Side-chain changes in a nanobody modelled against a Rhizobium toxin

The surface covered by this nanobody joined a helix near the target's amino terminus to a loop and strand near its carboxyl terminus, mixing hydrophobic side chains with acidic ones. The target was the motility quorum-sensing regulator/GCU-specific mRNA interferase toxin of a Rhizobium species. All structures and outcomes here were computed, and none was tested by experiment.

Target sequence: MEKQRPTYDLEAIKLALGSVGTLAMTTSALRDALALGFDRGGIVETIAGMDRRMFYKSMTTFADHRVWQDVYHVPARGMVLYVKFQADVVTEFTVMAFKEK

Starting nanobody sequence: QVQLQESGGGLVQPGGSLRLSCAASGSISSINLMGWYRQAPGKQREPVAISTFRGRTFYAEPVKGRFTISRDNAQNKVYLQMNSLKPEDTAVYYCWLLDLGSGSQSWGQGTQVTVSS

Residues are numbered sequentially along each chain, not by an antibody scheme. Every mutation was in the nanobody, and each mutant was compared with the parent sequence, the best design up to that point.

For Leu100Met + Ser102Thr, predicted affinity was compromised. In CDR3, Leu100 had packed against target Ala87 and Asp88, while Ser102 only grazed target Trp68. Flexible methionine may have fitted less well than branched leucine, but the mutant had no reliable binding mode to inspect. The starting sequence remained the parent.

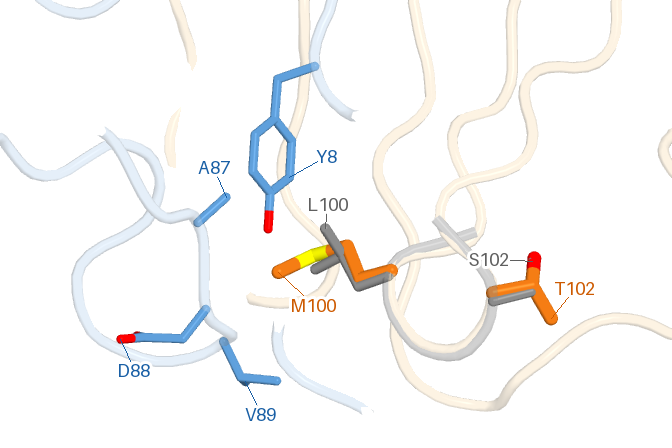
Leu100Met + Ser102Thr near target Tyr8, Ala87, Asp88 and Val89, with old side chains gray, new ones orange and target residues blue. Dashes in these pictures mark polar contacts in a single prediction; the text counts only contacts that most of the models share.

Following Arg56Phe + Leu98Phe, predicted binding was greatly reduced. Arg56 in CDR2 had formed a salt bridge with target Glu92, and Leu98 in CDR3 had rested on target Tyr8. Phenylalanine could not supply the first residue's charge and was bulkier than the second. Either change might explain why no dependable complex emerged.

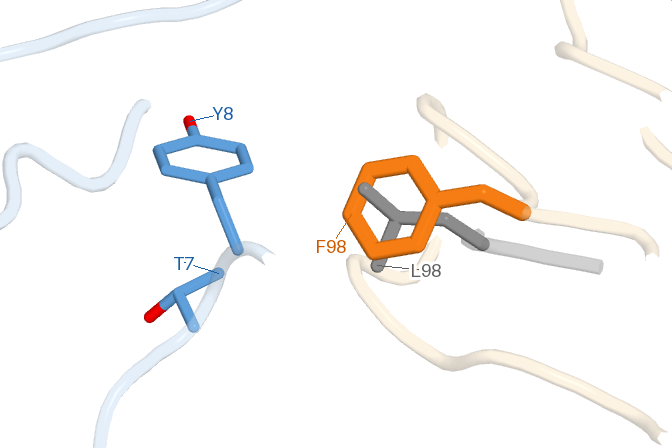
Leu98Phe near target Thr7 and Tyr8.

When introduced together, Arg54Lys + Trp96Phe + Gly101Val impaired predicted binding. Arg54 in CDR2 had lain against target Val89, whereas CDR3 residues Trp96 and Gly101 scarcely reached the target. Lysine kept the charge, but even these fairly conservative mutations left the binding mode uncertain, for no evident reason.

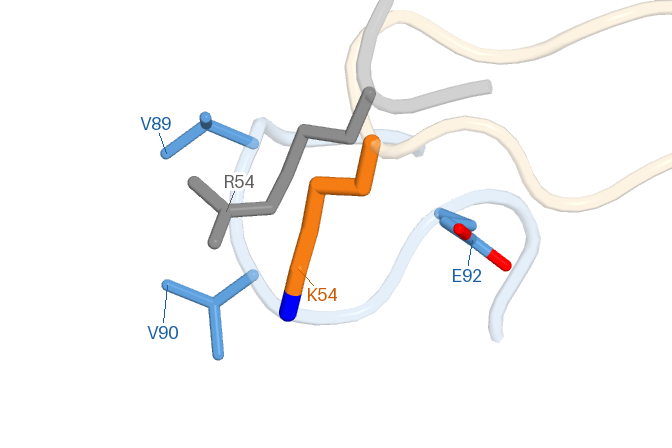
Arg54Lys near target Val89, Val90 and Glu92.

Thr52Tyr + Arg54Val + Gly103Phe was examined next, and modelled binding was sharply diminished. Thr52 in CDR2 had hydrogen-bonded to target Glu92. Tyrosine would carry its hydroxyl much farther out, valine would shorten the reach toward target Val89, and phenylalanine would add bulk to CDR3. With no trustworthy complex, these possibilities could not be separated.

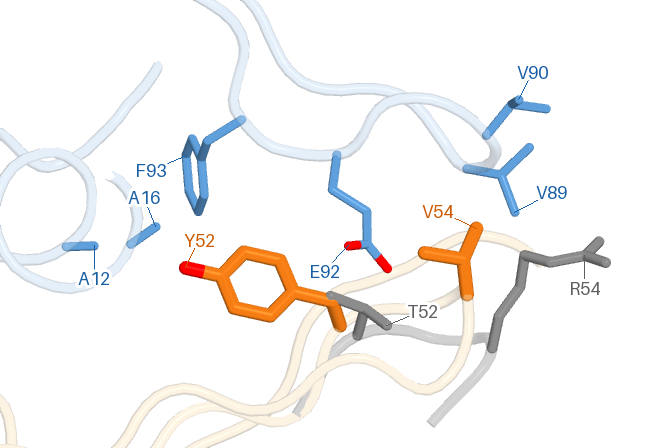
Thr52Tyr and Arg54Val, laid onto the parent's pose, near target Val89, Glu92 and Phe93.

Once Thr52Ser was in the sequence, predicted affinity was higher. Serine preserved the hydrogen bond and packing with target Glu92 while shedding a methyl group. Nanobody Leu33 and Phe58 now also met Glu92, and Leu98 reached target Phe93, suggesting that the smaller side chain let the surfaces settle closer. This mutant became the parent sequence.

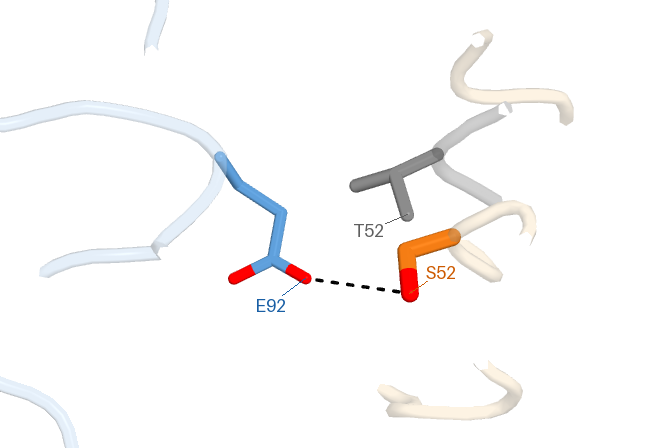
Thr52Ser beside target Glu92.

For Tyr59Phe, predicted affinity was essentially unaltered. Either ring at this CDR2 position only brushed target Leu15, so the hydroxyl apparently contributed little. The parent kept its tyrosine.

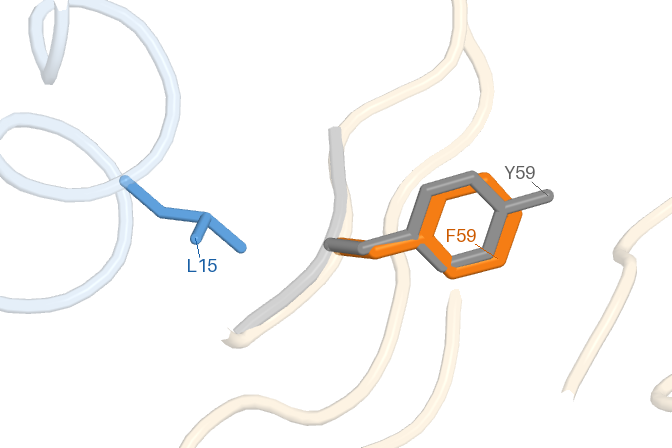
Tyr59Phe near target Leu15.

Following Arg56Lys + Gly103Pro, predicted binding fell steeply. Pro103 packed against target Thr7 and Trp68, but the nanobody shifted and Lys56 lost the salt bridge that arginine had made with target Glu92. Nanobody Leu33 also left target Phe93, and Leu100 left Glu92. The new CDR3 contacts apparently did not repay these losses.

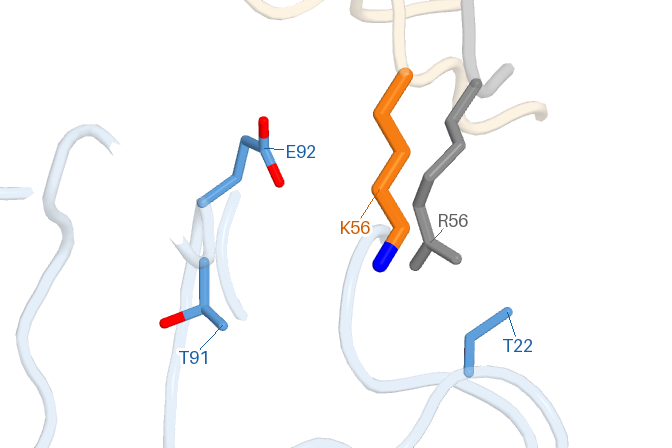
Arg56Lys near target Thr22, Thr91 and Glu92.

Introducing Arg56Lys + Phe58Tyr + Gly101Leu improved predicted binding. This time Lys56 held the salt bridge to target Glu92, so lysine itself was tolerated. Tyr58 in CDR2 retained the ring's packing on target Leu15, Ala16, Thr22 and Glu92 and added a hydrogen bond to Glu92, while Leu101 made only glancing contacts. The new bond was a plausible source of the gain, though it was not tested alone. All three mutations entered the parent sequence.

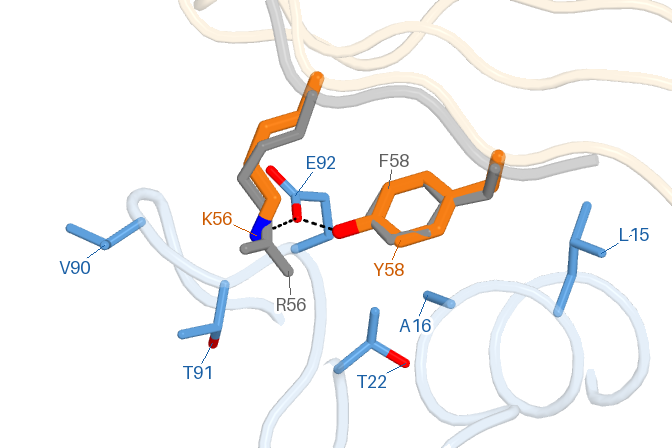
Phe58Tyr and Arg56Lys near target Leu15, Ala16, Thr22 and Glu92.

With Lys56Arg + Leu100Arg, modelled binding was severely diminished. Lys56 had paired with target Glu92 and Leu100 had packed on target Val89, but the mutant found no convincing placement. Since arginine had served at position 56 earlier, suspicion fell more on the charge placed against the hydrophobic valine.

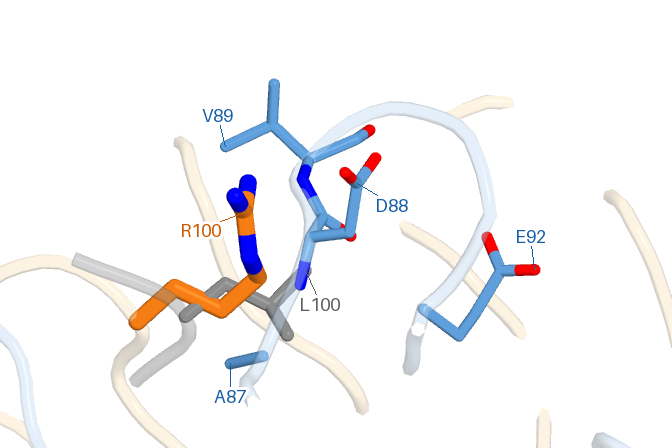
Leu100Arg, laid onto the parent's pose, near target Asp88, Val89 and Glu92.

Once Ile31Glu + Ile50Met + Gly103Pro + Ser104Glu were in place, predicted affinity was higher. In CDR2, the longer Met50 kept isoleucine's contacts with target Ala12 and Leu15 and extended to Ala16, perhaps covering the helix more fully. Pro103 packed on target Thr7, Tyr8 and Trp68. Glu31 in CDR1 still lay against target Val89, now joined by nanobody Arg54, and Glu104 had no lasting contact. The four were carried forward together, their individual shares unknown.

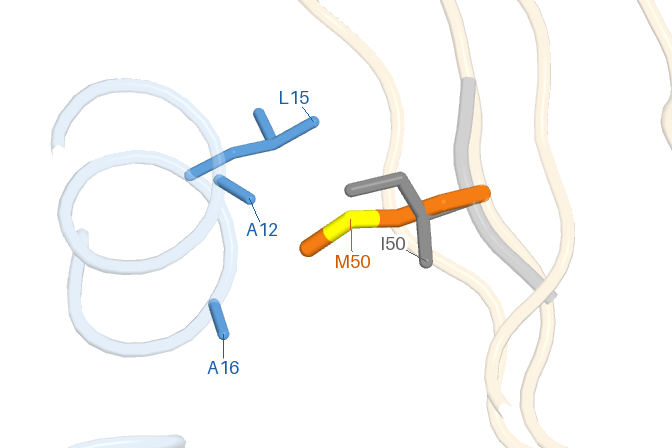
Ile50Met beside target Ala12, Leu15 and Ala16.

For Tyr58Pro + Pro103Asn + Gln105Arg, predicted affinity was badly compromised. Proline at 58 removed both the ring lying on the target helix and the hydroxyl bonded to target Glu92, and may have distorted the nanobody's backbone. Pro103's packing partners and Gln105's faint contact with target Asp9 were also at stake, but no reliable complex was available to apportion the loss.

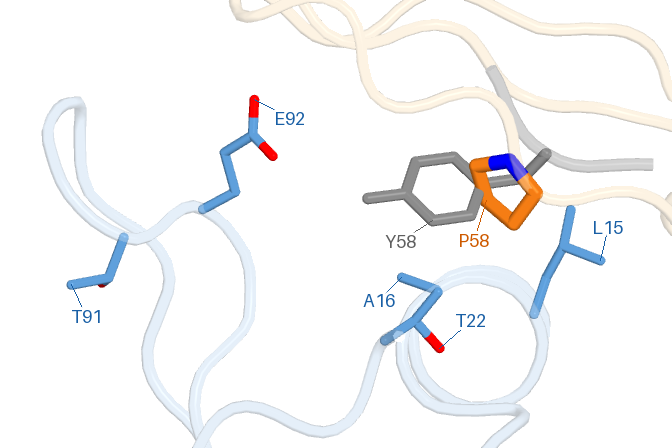
Tyr58Pro near target Leu15, Ala16, Thr22 and Glu92.

Following Phe53Ser + Pro103Gly, predicted binding was enhanced. Neither residue at CDR2 position 53 touched the target steadily, and restoring Gly103 gave up proline's packing. A hydrogen bond appeared elsewhere, between framework Gln44 and target Arg52. The local contacts did not explain the gain, but they showed that the proline's packing was dispensable. This mutant became the parent sequence.

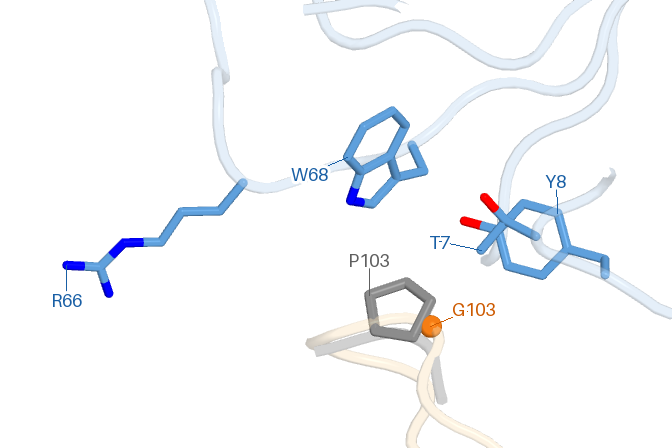
Pro103Gly near target Thr7, Tyr8 and Trp68.

When introduced, Glu31Gly + Met50Ile + Lys56Arg + Leu100Lys strongly impaired predicted binding. Glu31 and Leu100 had both packed on target Val89, Met50 had covered the helix, and Lys56 had come to hydrogen-bond with the backbone of target Val90. The mutant could not be placed with confidence. Ile50 and Arg56 had worked in earlier parents, so disruption around Val89 seemed the likelier cause.

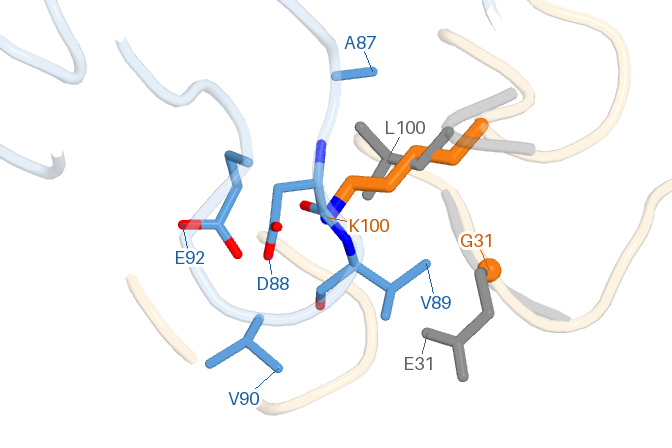
Leu100Lys and Glu31Gly, laid onto the parent's pose, near target Asp88, Val89 and Glu92.

Glu31Tyr was examined alone, and modelled binding was greatly diminished. Tyrosine still packed on target Val89, and nanobody Leu101 gained contact there, but Arg54 lost its own. The ring may have crowded the arginine out, as the smaller glutamate had not.

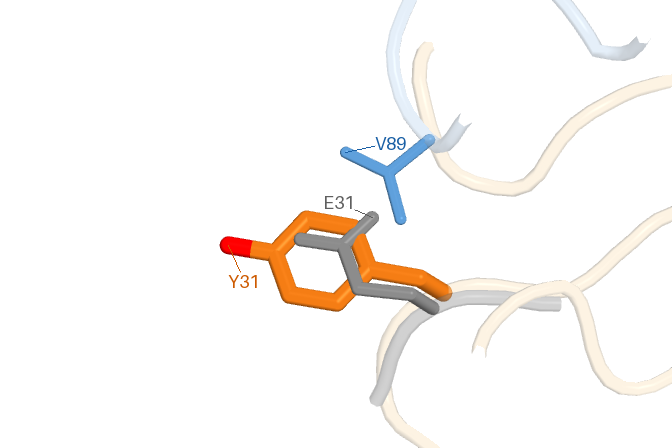
Glu31Tyr beside target Val89.

Once Ser52Leu was in the sequence, predicted affinity was far lower. Leucine was larger than serine and could not make its side-chain hydrogen bond to target Glu92, and no credible complex formed in the model. Together with the threonine and tyrosine results, this pointed to a tight site suited to a small hydroxyl-bearing residue.

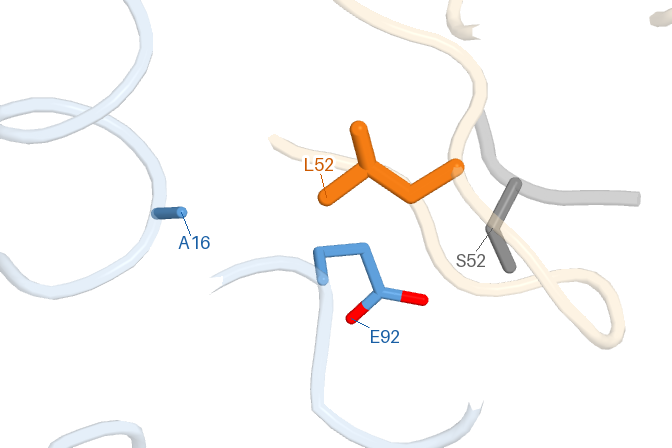
Ser52Leu near target Ala16 and Glu92.

For Met50Trp + Tyr58Leu + Leu100His + Gly103Lys, predicted affinity was heavily compromised. Tryptophan put a large rigid ring where methionine had lain along the target helix, and Leu58 could not hydrogen-bond to target Glu92. Histidine brought polarity beside target Val89, and lysine added charge at a lightly contacting position. The binding mode was unresolved, leaving no single culprit.

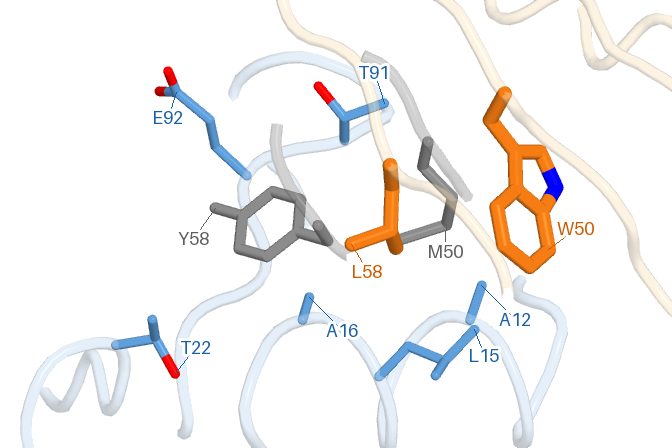
Tyr58Leu and Met50Trp near target Ala12, Leu15, Ala16 and Glu92.

Following Leu33Tyr + Arg54Thr + Leu100Tyr + Gly103Ser, predicted binding was much reduced. Leu33 in CDR1 had packed on target Glu92 and Phe93, Leu100 on Val89 and Glu92, and Arg54 had hydrogen-bonded to the Val89 backbone. Two tyrosines may have overfilled this region, and threonine was probably too short for the bond, although no reliable structure supported either idea.

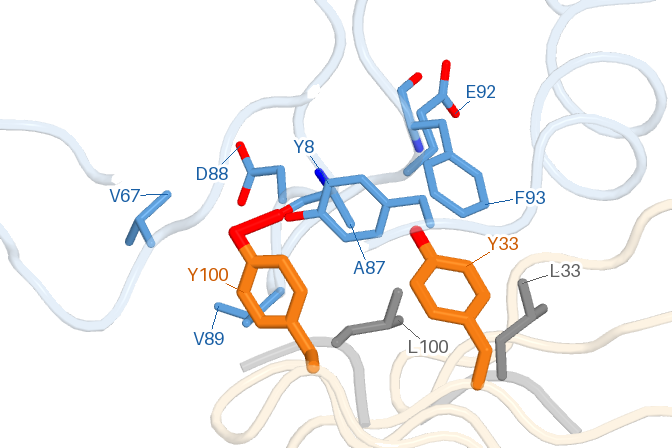
Leu100Tyr and Leu33Tyr near target Tyr8, Val89, Glu92 and Phe93.

Introducing Glu31Ile + Tyr58Ile + Trp96Phe + Gln105Ser severely impaired predicted binding. Ile31 stayed on target Val89, but Ile58 lost the hydrogen bond to target Glu92 and exchanged contact with Thr22 for Phe93. The nanobody shifted: Phe96 and Met50 no longer packed on target Ala12, and the bond from Gln44 to target Arg52 disappeared. New backbone hydrogen bonds from CDR3 to target Lys3 and Trp68 apparently could not compensate.

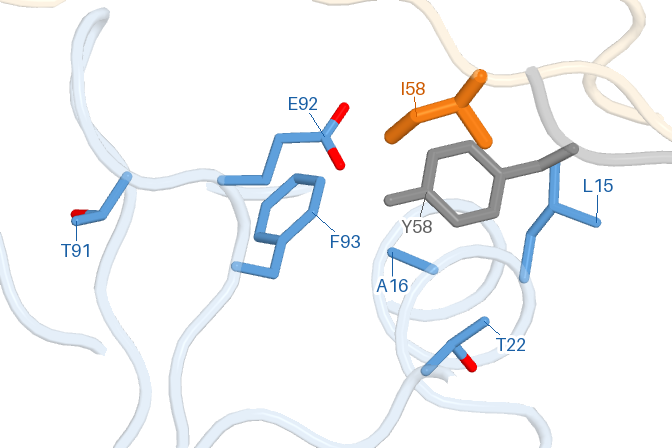
Tyr58Ile near target Leu15, Thr22, Glu92 and Phe93.

With Leu33Val + Met50Tyr, modelled binding was sharply diminished. The shorter Val33 no longer reached target Phe93, and nanobody Tyr58 lost contact with target Thr22. Tyr50 hydrogen-bonded to the backbone of target Ala12 and Ala16, and Lys56 regained its salt bridge to target Glu92, yet these polar gains seemed to count for less than the lost packing.

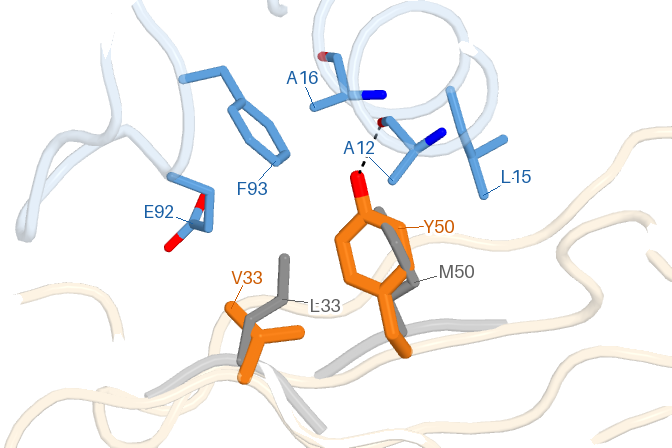
Met50Tyr and Leu33Val near target Ala12, Ala16, Glu92 and Phe93.

The best design was therefore the parent established by Phe53Ser + Pro103Gly. It differed from the start by Ile31Glu + Ile50Met + Thr52Ser + Phe53Ser + Arg56Lys + Phe58Tyr + Gly101Leu + Ser104Glu, and was predicted to bind far better, through a confidently modelled interface.

Final nanobody sequence: QVQLQESGGGLVQPGGSLRLSCAASGSISSENLMGWYRQAPGKQREPVAMSSSRGKTYYAEPVKGRFTISRDNAQNKVYLQMNSLKPEDTAVYYCWLLDLLSGEQSWGQGTQVTVSS

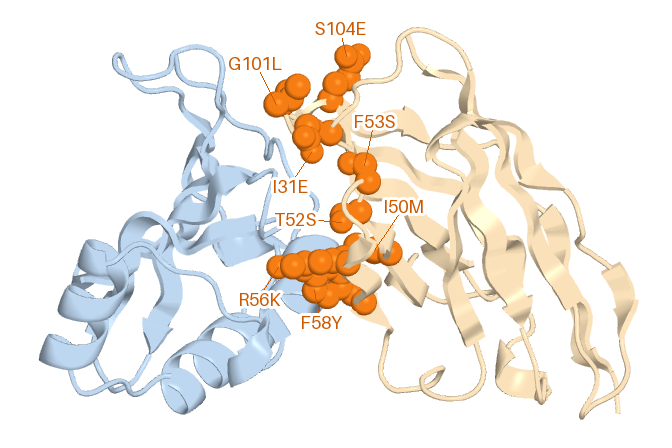
The whole final complex, with the target pale blue, the nanobody pale orange and side chains differing from the start as orange spheres.

The predictions favored a binder that surrounded target Glu92 with a small hydroxyl at position 52, a tyrosine at 58 and a positive side chain at 56. On the target helix, they favored flexible Met50, the Tyr58 ring and Trp96 over Ala12, Leu15 and Ala16. Framework Pro47 also packed on the helix, while Tyr37 and Gln44 hydrogen-bonded to target Asp9 and Arg52. Leucines at 33, 98 and 100 covered target Phe93, Tyr8 and Val89, with Glu31 and Arg54 also lying against Val89.

The clearest things to avoid, each shown by a single mutation, were a larger hydrophobic residue at 52 and tyrosine at 31. Aromatic rings at 50, loss of the ring at 58 and replacement of the three leucines were also disfavored, though only in combination with other mutations. Throughout, added contacts were no guarantee of better predicted binding when existing packing was lost in exchange.